# Mutating a minibinder against an alphaproteobacterial TPR repeat protein

## The starting design

The starting design was a helical minibinder of 70 residues, set against a TPR repeat protein from Alphaproteobacteria, possibly a single domain of it. All structures here were modeled, and the effects on binding are computed estimates that have not been tested experimentally.

Target sequence: MNDAPDVTAAPDLASMARQAAFLLVQGRADAAAALCGHIQAIDPNLETFGAFVDLLIWARPRERLYPLVRALVDAGFANPRSFDLLAATAIWAGDIPAARELTSPERFLSITRLHGPDDPDLAPLVAELASGLEHYDRPGDRSIRMGSRRNHLERSDSPVLRRLLDRLWRVACDYVDRLPADPANPFLRARPAGLVLKAWSVVSGAETRHLPHLHATSWVNGVYYAEVPPVVADVAGRPGWLRVGPAAGRGFPAAGCGAGGWEERWIRPEPGLVVLMPSHFTHETVPLGCDQRRICVAFELHPAPPGQAGHSH

Starting binder sequence: MLSEEEKASLYRIISILPKEFAEQLLEIIEKYGDSDDEEDEKLLYRLIRKVLSDFEKEMNDSFKSVSKNS

Predicted structure:
Amino acid sequence: MNDAPDVTAAPDLASMARQAAFLLVQGRADAAAALCGHIQAIDPNLETFGAFVDLLIWARPRERLYPLVRALVDAGFANPRSFDLLAATAIWAGDIPAARELTSPERFLSITRLHGPDDPDLAPLVAELASGLEHYDRPGDRSIRMGSRRNHLERSDSPVLRRLLDRLWRVACDYVDRLPADPANPFLRARPAGLVLKAWSVVSGAETRHLPHLHATSWVNGVYYAEVPPVVADVAGRPGWLRVGPAAGRGFPAAGCGAGGWEERWIRPEPGLVVLMPSHFTHETVPLGCDQRRICVAFELHPAPPGQAGHSH
Amino acid sequence: MLSEEEKASLYRIISILPKEFAEQLLEIIEKYGDSDDEEDEKLLYRLIRKVLSDFEKEMNDSFKSVSKNS
Repeated sequence: MNDAPDVTAAPDLASMARQAAFLLVQGRADAAAALCGHIQAIDPNLETFGAFVDLLIWARPRERLYPLVRALVDAGFANPRSFDLLAATAIWAGDIPAARELTSPERFLSITRLHGPDDPDLAPLVAELASGLEHYDRPGDRSIRMGSRRNHLERSDSPVLRRLLDRLWRVACDYVDRLPADPANPFLRARPAGLVLKAWSVVSGAETRHLPHLHATSWVNGVYYAEVPPVVADVAGRPGWLRVGPAAGRGFPAAGCGAGGWEERWIRPEPGLVVLMPSHFTHETVPLGCDQRRICVAFELHPAPPGQAGHSH
Repeated sequence: MLSEEEKASLYRIISILPKEFAEQLLEIIEKYGDSDDEEDEKLLYRLIRKVLSDFEKEMNDSFKSVSKNS
């Protein structure tokens, strides 16, 4: 075989993950945080970071992981994935106040109505959002399986889209402005100096799945519902409903059960409704189970690019 | 018995472990992972922890050797 001389060998992600876990349990949180940052920078699907997390979970009693993950976050590995993990470790420790500090829906979940049922923008908006769609099914993106989406709505010249995005920005800014300053809370401490909004539409049908997920690169995210199918009226089955709460299968009970300080919330979609939450809040949407259509705008508030202070308009 | 979530978690760990330890975990999962016998289940988790403890000891021995010689 041609074994060309090493020009620059790719970093050994498996070795970095093993080292990060070992360093963390040895009390070297700053070194572990640096390795986690490197893993995240070169492993965009974060499978190796997932393996690092699994190694910690299997190597140590779960109820003792909170101080380790807190040290990792305080050392600078502070993002939605580490906040989600920190909340999980608080729950495993039975520390209800610590879990609520990061996950309280009373503090952090916002539900507002942007458009009433008679708003003249609704029909033109639905028509606009149903256009320019591409089929979307990427195994690495748990938020949309077997659906359709249109990216970069923030770049559109459509007057009705511009009006929607301006209003979403104002609602999001109001939400952000109401969040308290608290340097002891890792999520609130991580507040960006400036924000930009990114938005895309999602059209869901019978086969579409919105599996449990979080938004790893933004600080805050939300969803606006433009078109909601009649099937959502089934309050027993909750088709199309948004669940915000701990993801099943991380030592948490199945959906519909509380988990030690991380209370789930069920939100019935309505046209014109806006939901906002921190990007570390795991959430999912119940499958429609029938051939009806749901249209929403998903949006994220990201840190403004380096050298740009301020908010997107 | 291992849940589907626990199997997926262990397979992710196997993907990053050195071959020797990955093979030990695979053998444990194959032999005990689908047993519903209560004693097998206790043994299963003990064996998994033992493999990871052995791996951690090897990492610790390697770390101490590098730190002393550097």

The binder sat with helices 1 and 3 against a mostly helical patch of the target. Its E6, L10, I13, Y45, I48 and L52 gathered around target W58, while its F55, E56, M59, N60 and F63 covered the stretch from target R18 to F22. Binder S9 hydrogen-bonded to target D54 and W58, and the backbone of binder I16 to target R18. Salt bridges joined binder R12 to target D54 and binder E56 to target R60.

Each candidate was made from the incumbent, the best design up to that point, and compared with it. Mutations always refer to the binder.

## R12Q

The binder was changed by R12Q, and what followed for predicted binding was severe impairment. In helix 1, the arginine had rested against target A51 and formed the salt bridge with target D54. With glutamine, the model found no reliable placement for the binder, so the new contacts could not be read. Glutamine is polar but neutral, which suggests that the lost charge mattered. The starting design remained the incumbent.

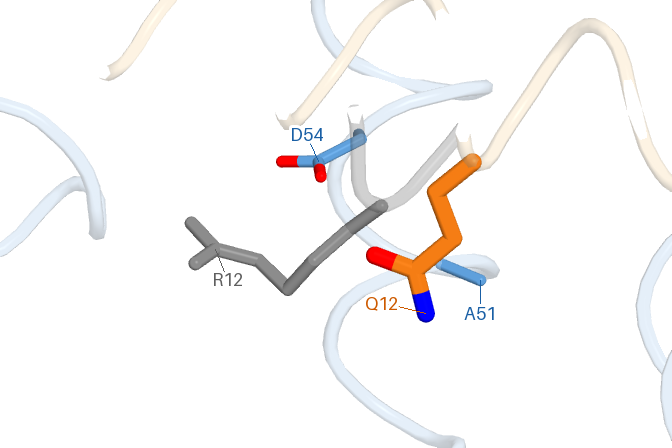
R12Q beside target A51 and D54, with the old side chain in gray, the new one in orange and target residues in blue. Here and below, any dashes link polar atoms that lie close in one sampled model; the text counts only contacts that most of the models share.

## I13T

Engineered into the incumbent, the I13T mutation tightened predicted binding. The helix 1 isoleucine had touched target D54, L55 and W58, whereas threonine touched only L55. Elsewhere, binder I16 gained contact with target A17, and binder L52 with target A59. A smaller side chain may have let the helices settle more closely, and a hydroxyl may suit the neighborhood of an aspartate, although no new hydrogen bond appeared. This candidate became the incumbent.

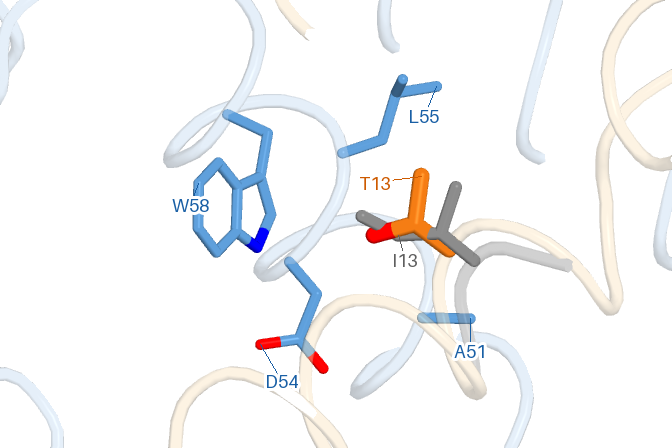
I13T with target A51, D54, L55 and W58.

## L52V

In the presence of L52V, modeled binding appeared greatly diminished. Both leucine and valine reached from helix 3 to target W58 and A59, but binder I16 lost target A17 and binder E56 lost target F22. Valine is shorter and less favorable in helices, so it may have filled the space less well, though its own contacts did not explain so large a drop. The mutation was discarded.

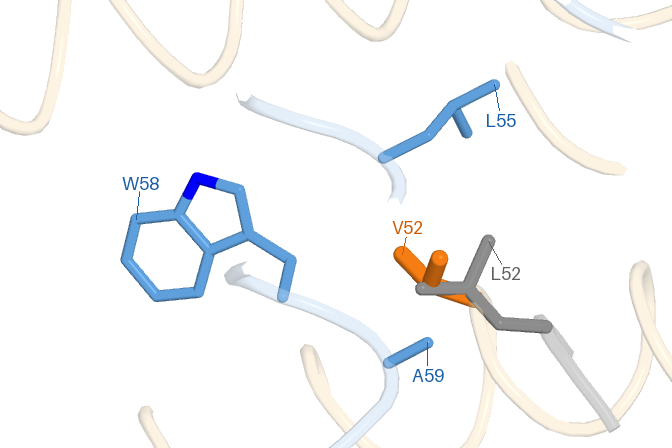
L52V with target L55, W58 and A59.

## S15W

In terms of predicted binding, S15W was a step backward from the incumbent. The helix 1 serine had only grazed target A14 and A51, while tryptophan lay against target T48 and A51. Binder F55 gained target L55, but binder E56 and N60 both lost target F22. A bulky ring at this edge may have shifted the binder at the expense of helix 3. Serine was kept.

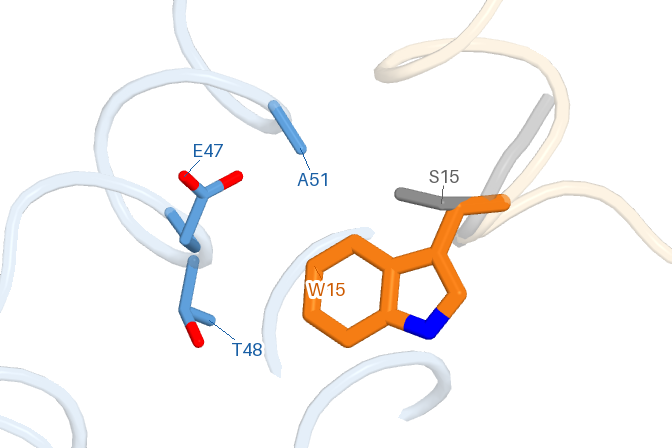
S15W with target E47, T48 and A51.

## L52W

The binder was changed by L52W, and a large impairment of binding was predicted. Leucine had met target W58 and A59; tryptophan met L55 and A59 and left W58. Binder L17 picked up target L55, but binder R12 lost target A51 and binder I16 lost target A17. Together with L52V, this suggested a space fitted to leucine, where either less or more bulk disturbed the packing. The incumbent stood.

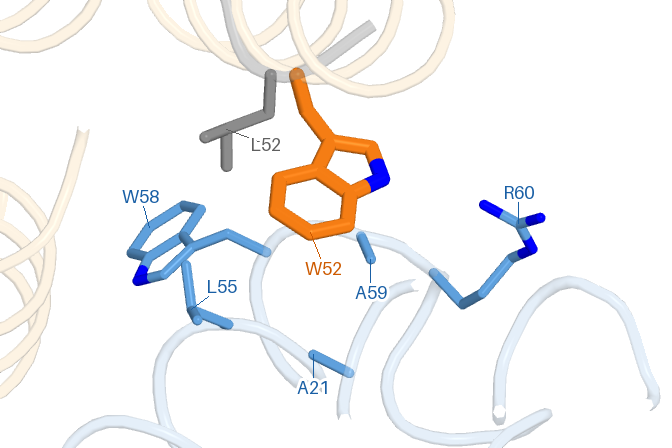
L52W with target A21, L55, W58, A59 and R60.

## R12L

Introduced into the incumbent, the R12L mutation sharply loosened modeled binding. Leucine touched target G50 and A51 but gave up arginine's packing and salt bridge with target D54. New contacts from binder R49 to target R60 and from binder F55 to target L55 did not compensate, and binder E56 lost target F22. Since polar and hydrophobic replacements had both fared badly, the long, positively charged side chain was probably what counted. Arginine was retained.

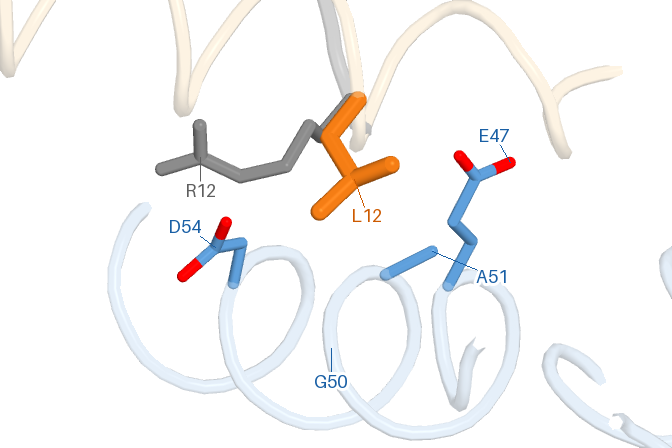
R12L with target E47, G50, A51 and D54.

## M59E

With M59E present, binding appeared diminished in the model. Methionine and glutamate both touched target F22 from helix 3, so the contacts alone did not account for the result. A likely reason is that flexible, nonpolar methionine suits an aromatic ring, whereas a carboxylate is costly to shield from water there. The mutation was not carried forward.

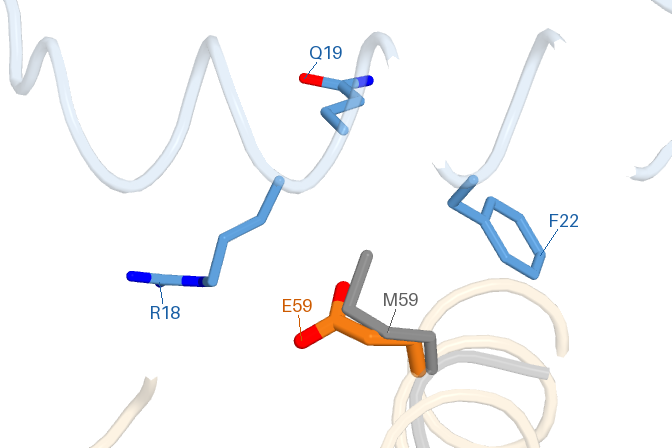
M59E with target R18, Q19 and F22.

## P18L

For predicted binding, P18L was a large step backward from the incumbent. The proline, in the loop after helix 1, had leaned against target R18. The leucine candidate could not be placed on the target with confidence. Proline restricts the backbone and may have held the loop in shape, close to where binder I16 made its hydrogen bond to target R18. The incumbent was unchanged.

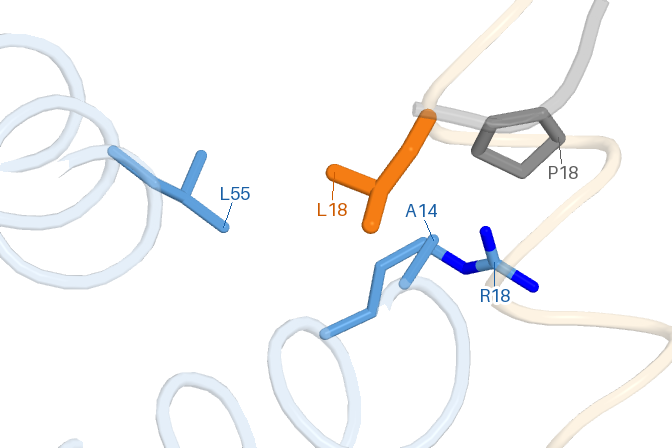
P18L, overlaid on the earlier design's pose, with target A14, R18 and L55.

## F55W

The binder was changed by F55W, and what followed in the prediction was enhanced binding. The helix 3 phenylalanine had contacted target R18. Tryptophan kept that contact and extended to target F22 and L55, although binder E56 lost target F22. The broader ring plausibly filled the gap between these target side chains, and an indole is a good partner for both arginine and hydrophobic groups. This candidate, carrying I13T+F55W, became the incumbent.

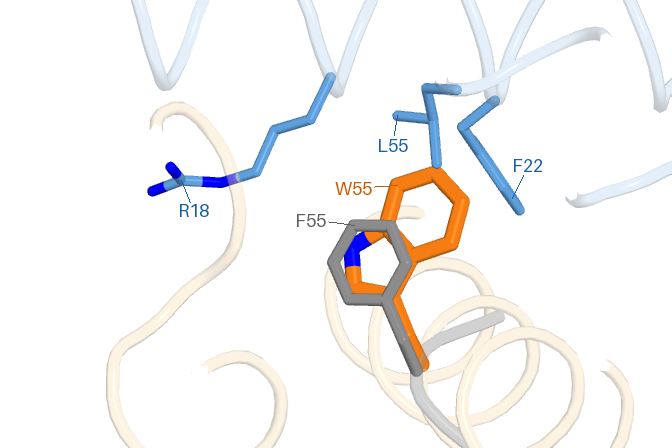
F55W with target R18, F22 and L55.

## P18N

Built into the incumbent, the P18N mutation greatly loosened predicted binding. Proline had lain against target R18, but asparagine left the binder without a dependable modeled position. Asparagine is common in turns, yet it served no better than leucine. Both lack proline's ring, which supported the inference that the loop needed that constraint or shape. Proline stayed.

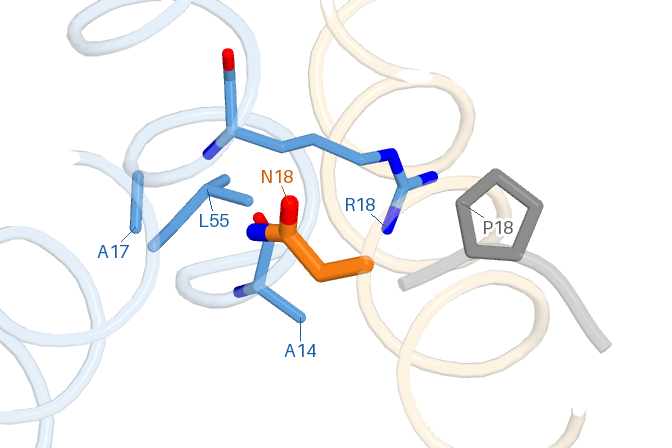
P18N, overlaid on the earlier design's pose, with target A14, A17, R18 and L55.

## I29V

In the presence of I29V, computed binding appeared essentially unaffected. The position lay in helix 2, and neither side chain made lasting contact with the target. Removing a methyl group away from the interface was apparently tolerated, but the mutation was not adopted.

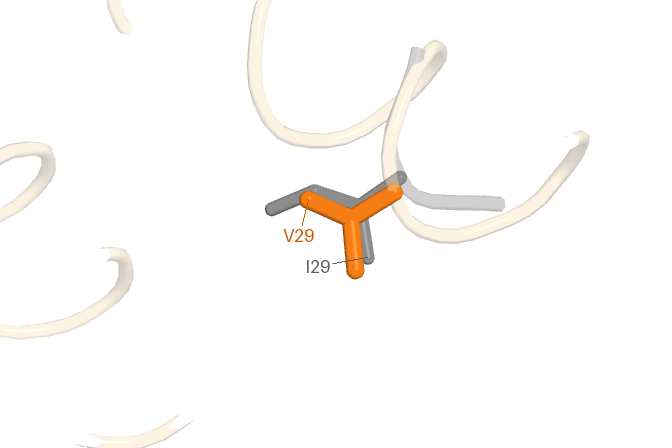
I29V, with no target residue close enough to be drawn.

## I16M

In terms of modeled binding, I16M was a major step backward from the incumbent. Near the end of helix 1, isoleucine had nestled among target A14, A17, A51 and L55. Methionine kept A14, A51 and the backbone hydrogen bond to target R18, but lost A17 and L55. Binder L52 and W55 also lost target L55, and binder R12 lost target A51, despite new contacts from binder L17 to target L55 and binder R49 to target P61. The compact, branched isoleucine probably fitted this alanine-lined hollow better than a longer, flexible chain, and it was kept.

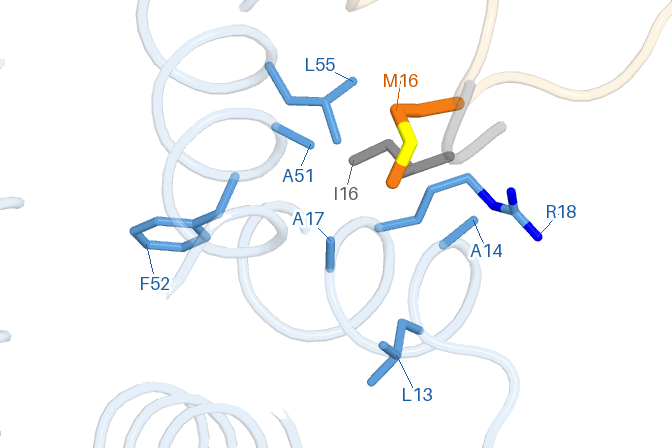
I16M with target L13, A14, A17, R18, A51, F52 and L55.

## S53A

The binder was changed by S53A, with no net effect on predicted binding. Although the position was in helix 3, neither serine nor alanine engaged the target consistently. Alanine generally favors helices, but no benefit showed here, and the incumbent stood.

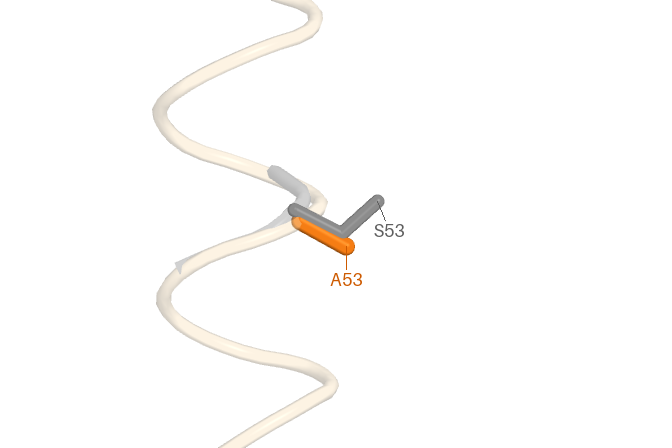
S53A, with no target residue close enough to be drawn.

## S62K

Engineered into the incumbent, the S62K mutation preserved predicted binding. Neither residue at this helix 3 position held a contact with the target, so the added charge presumably faced solvent. The mutation was not taken up.

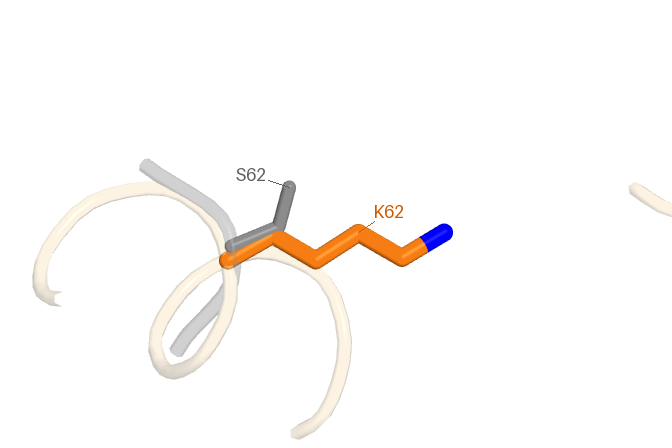
S62K, with no target residue close enough to be drawn.

## The final design

The best design overall carried I13T+F55W. It was predicted to bind far better than the starting design, and its interface was modeled with confidence.

Final binder sequence: MLSEEEKASLYRTISILPKEFAEQLLEIIEKYGDSDDEEDEKLLYRLIRKVLSDWEKEMNDSFKSVSKNS

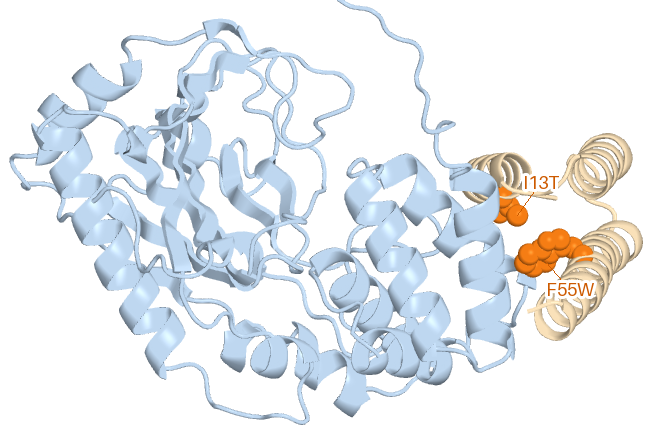
The final complex, with the target in pale blue, the binder in pale orange and the side chains changed by I13T+F55W as orange spheres.

## What the target wants from a binder

The predictions favored close-fitting coverage of target L55 and its neighbors. On the binder, that meant threonine rather than isoleucine at 13, branched isoleucine at 16, leucine at 52 and a broad tryptophan at 55 spanning target R18, F22 and L55. They also favored arginine at binder position 12 to pair with target D54, proline at 18 beside target R18, and nonpolar methionine at 59 against target F22.

Binder E6, S9, L10, Y45 and I48 around target W58, N60 and F63 at target F22, and the E56 salt bridge to target R60 completed the modeled interface, but were never varied.

The predictions argued against removing the charge at binder position 12, replacing proline at 18, lengthening the side chain at 16, resizing 52, adding a bulky ring at 15 or placing an acid at 59. The mutations tried away from the interface, at 29, 53 and 62, made little predicted difference.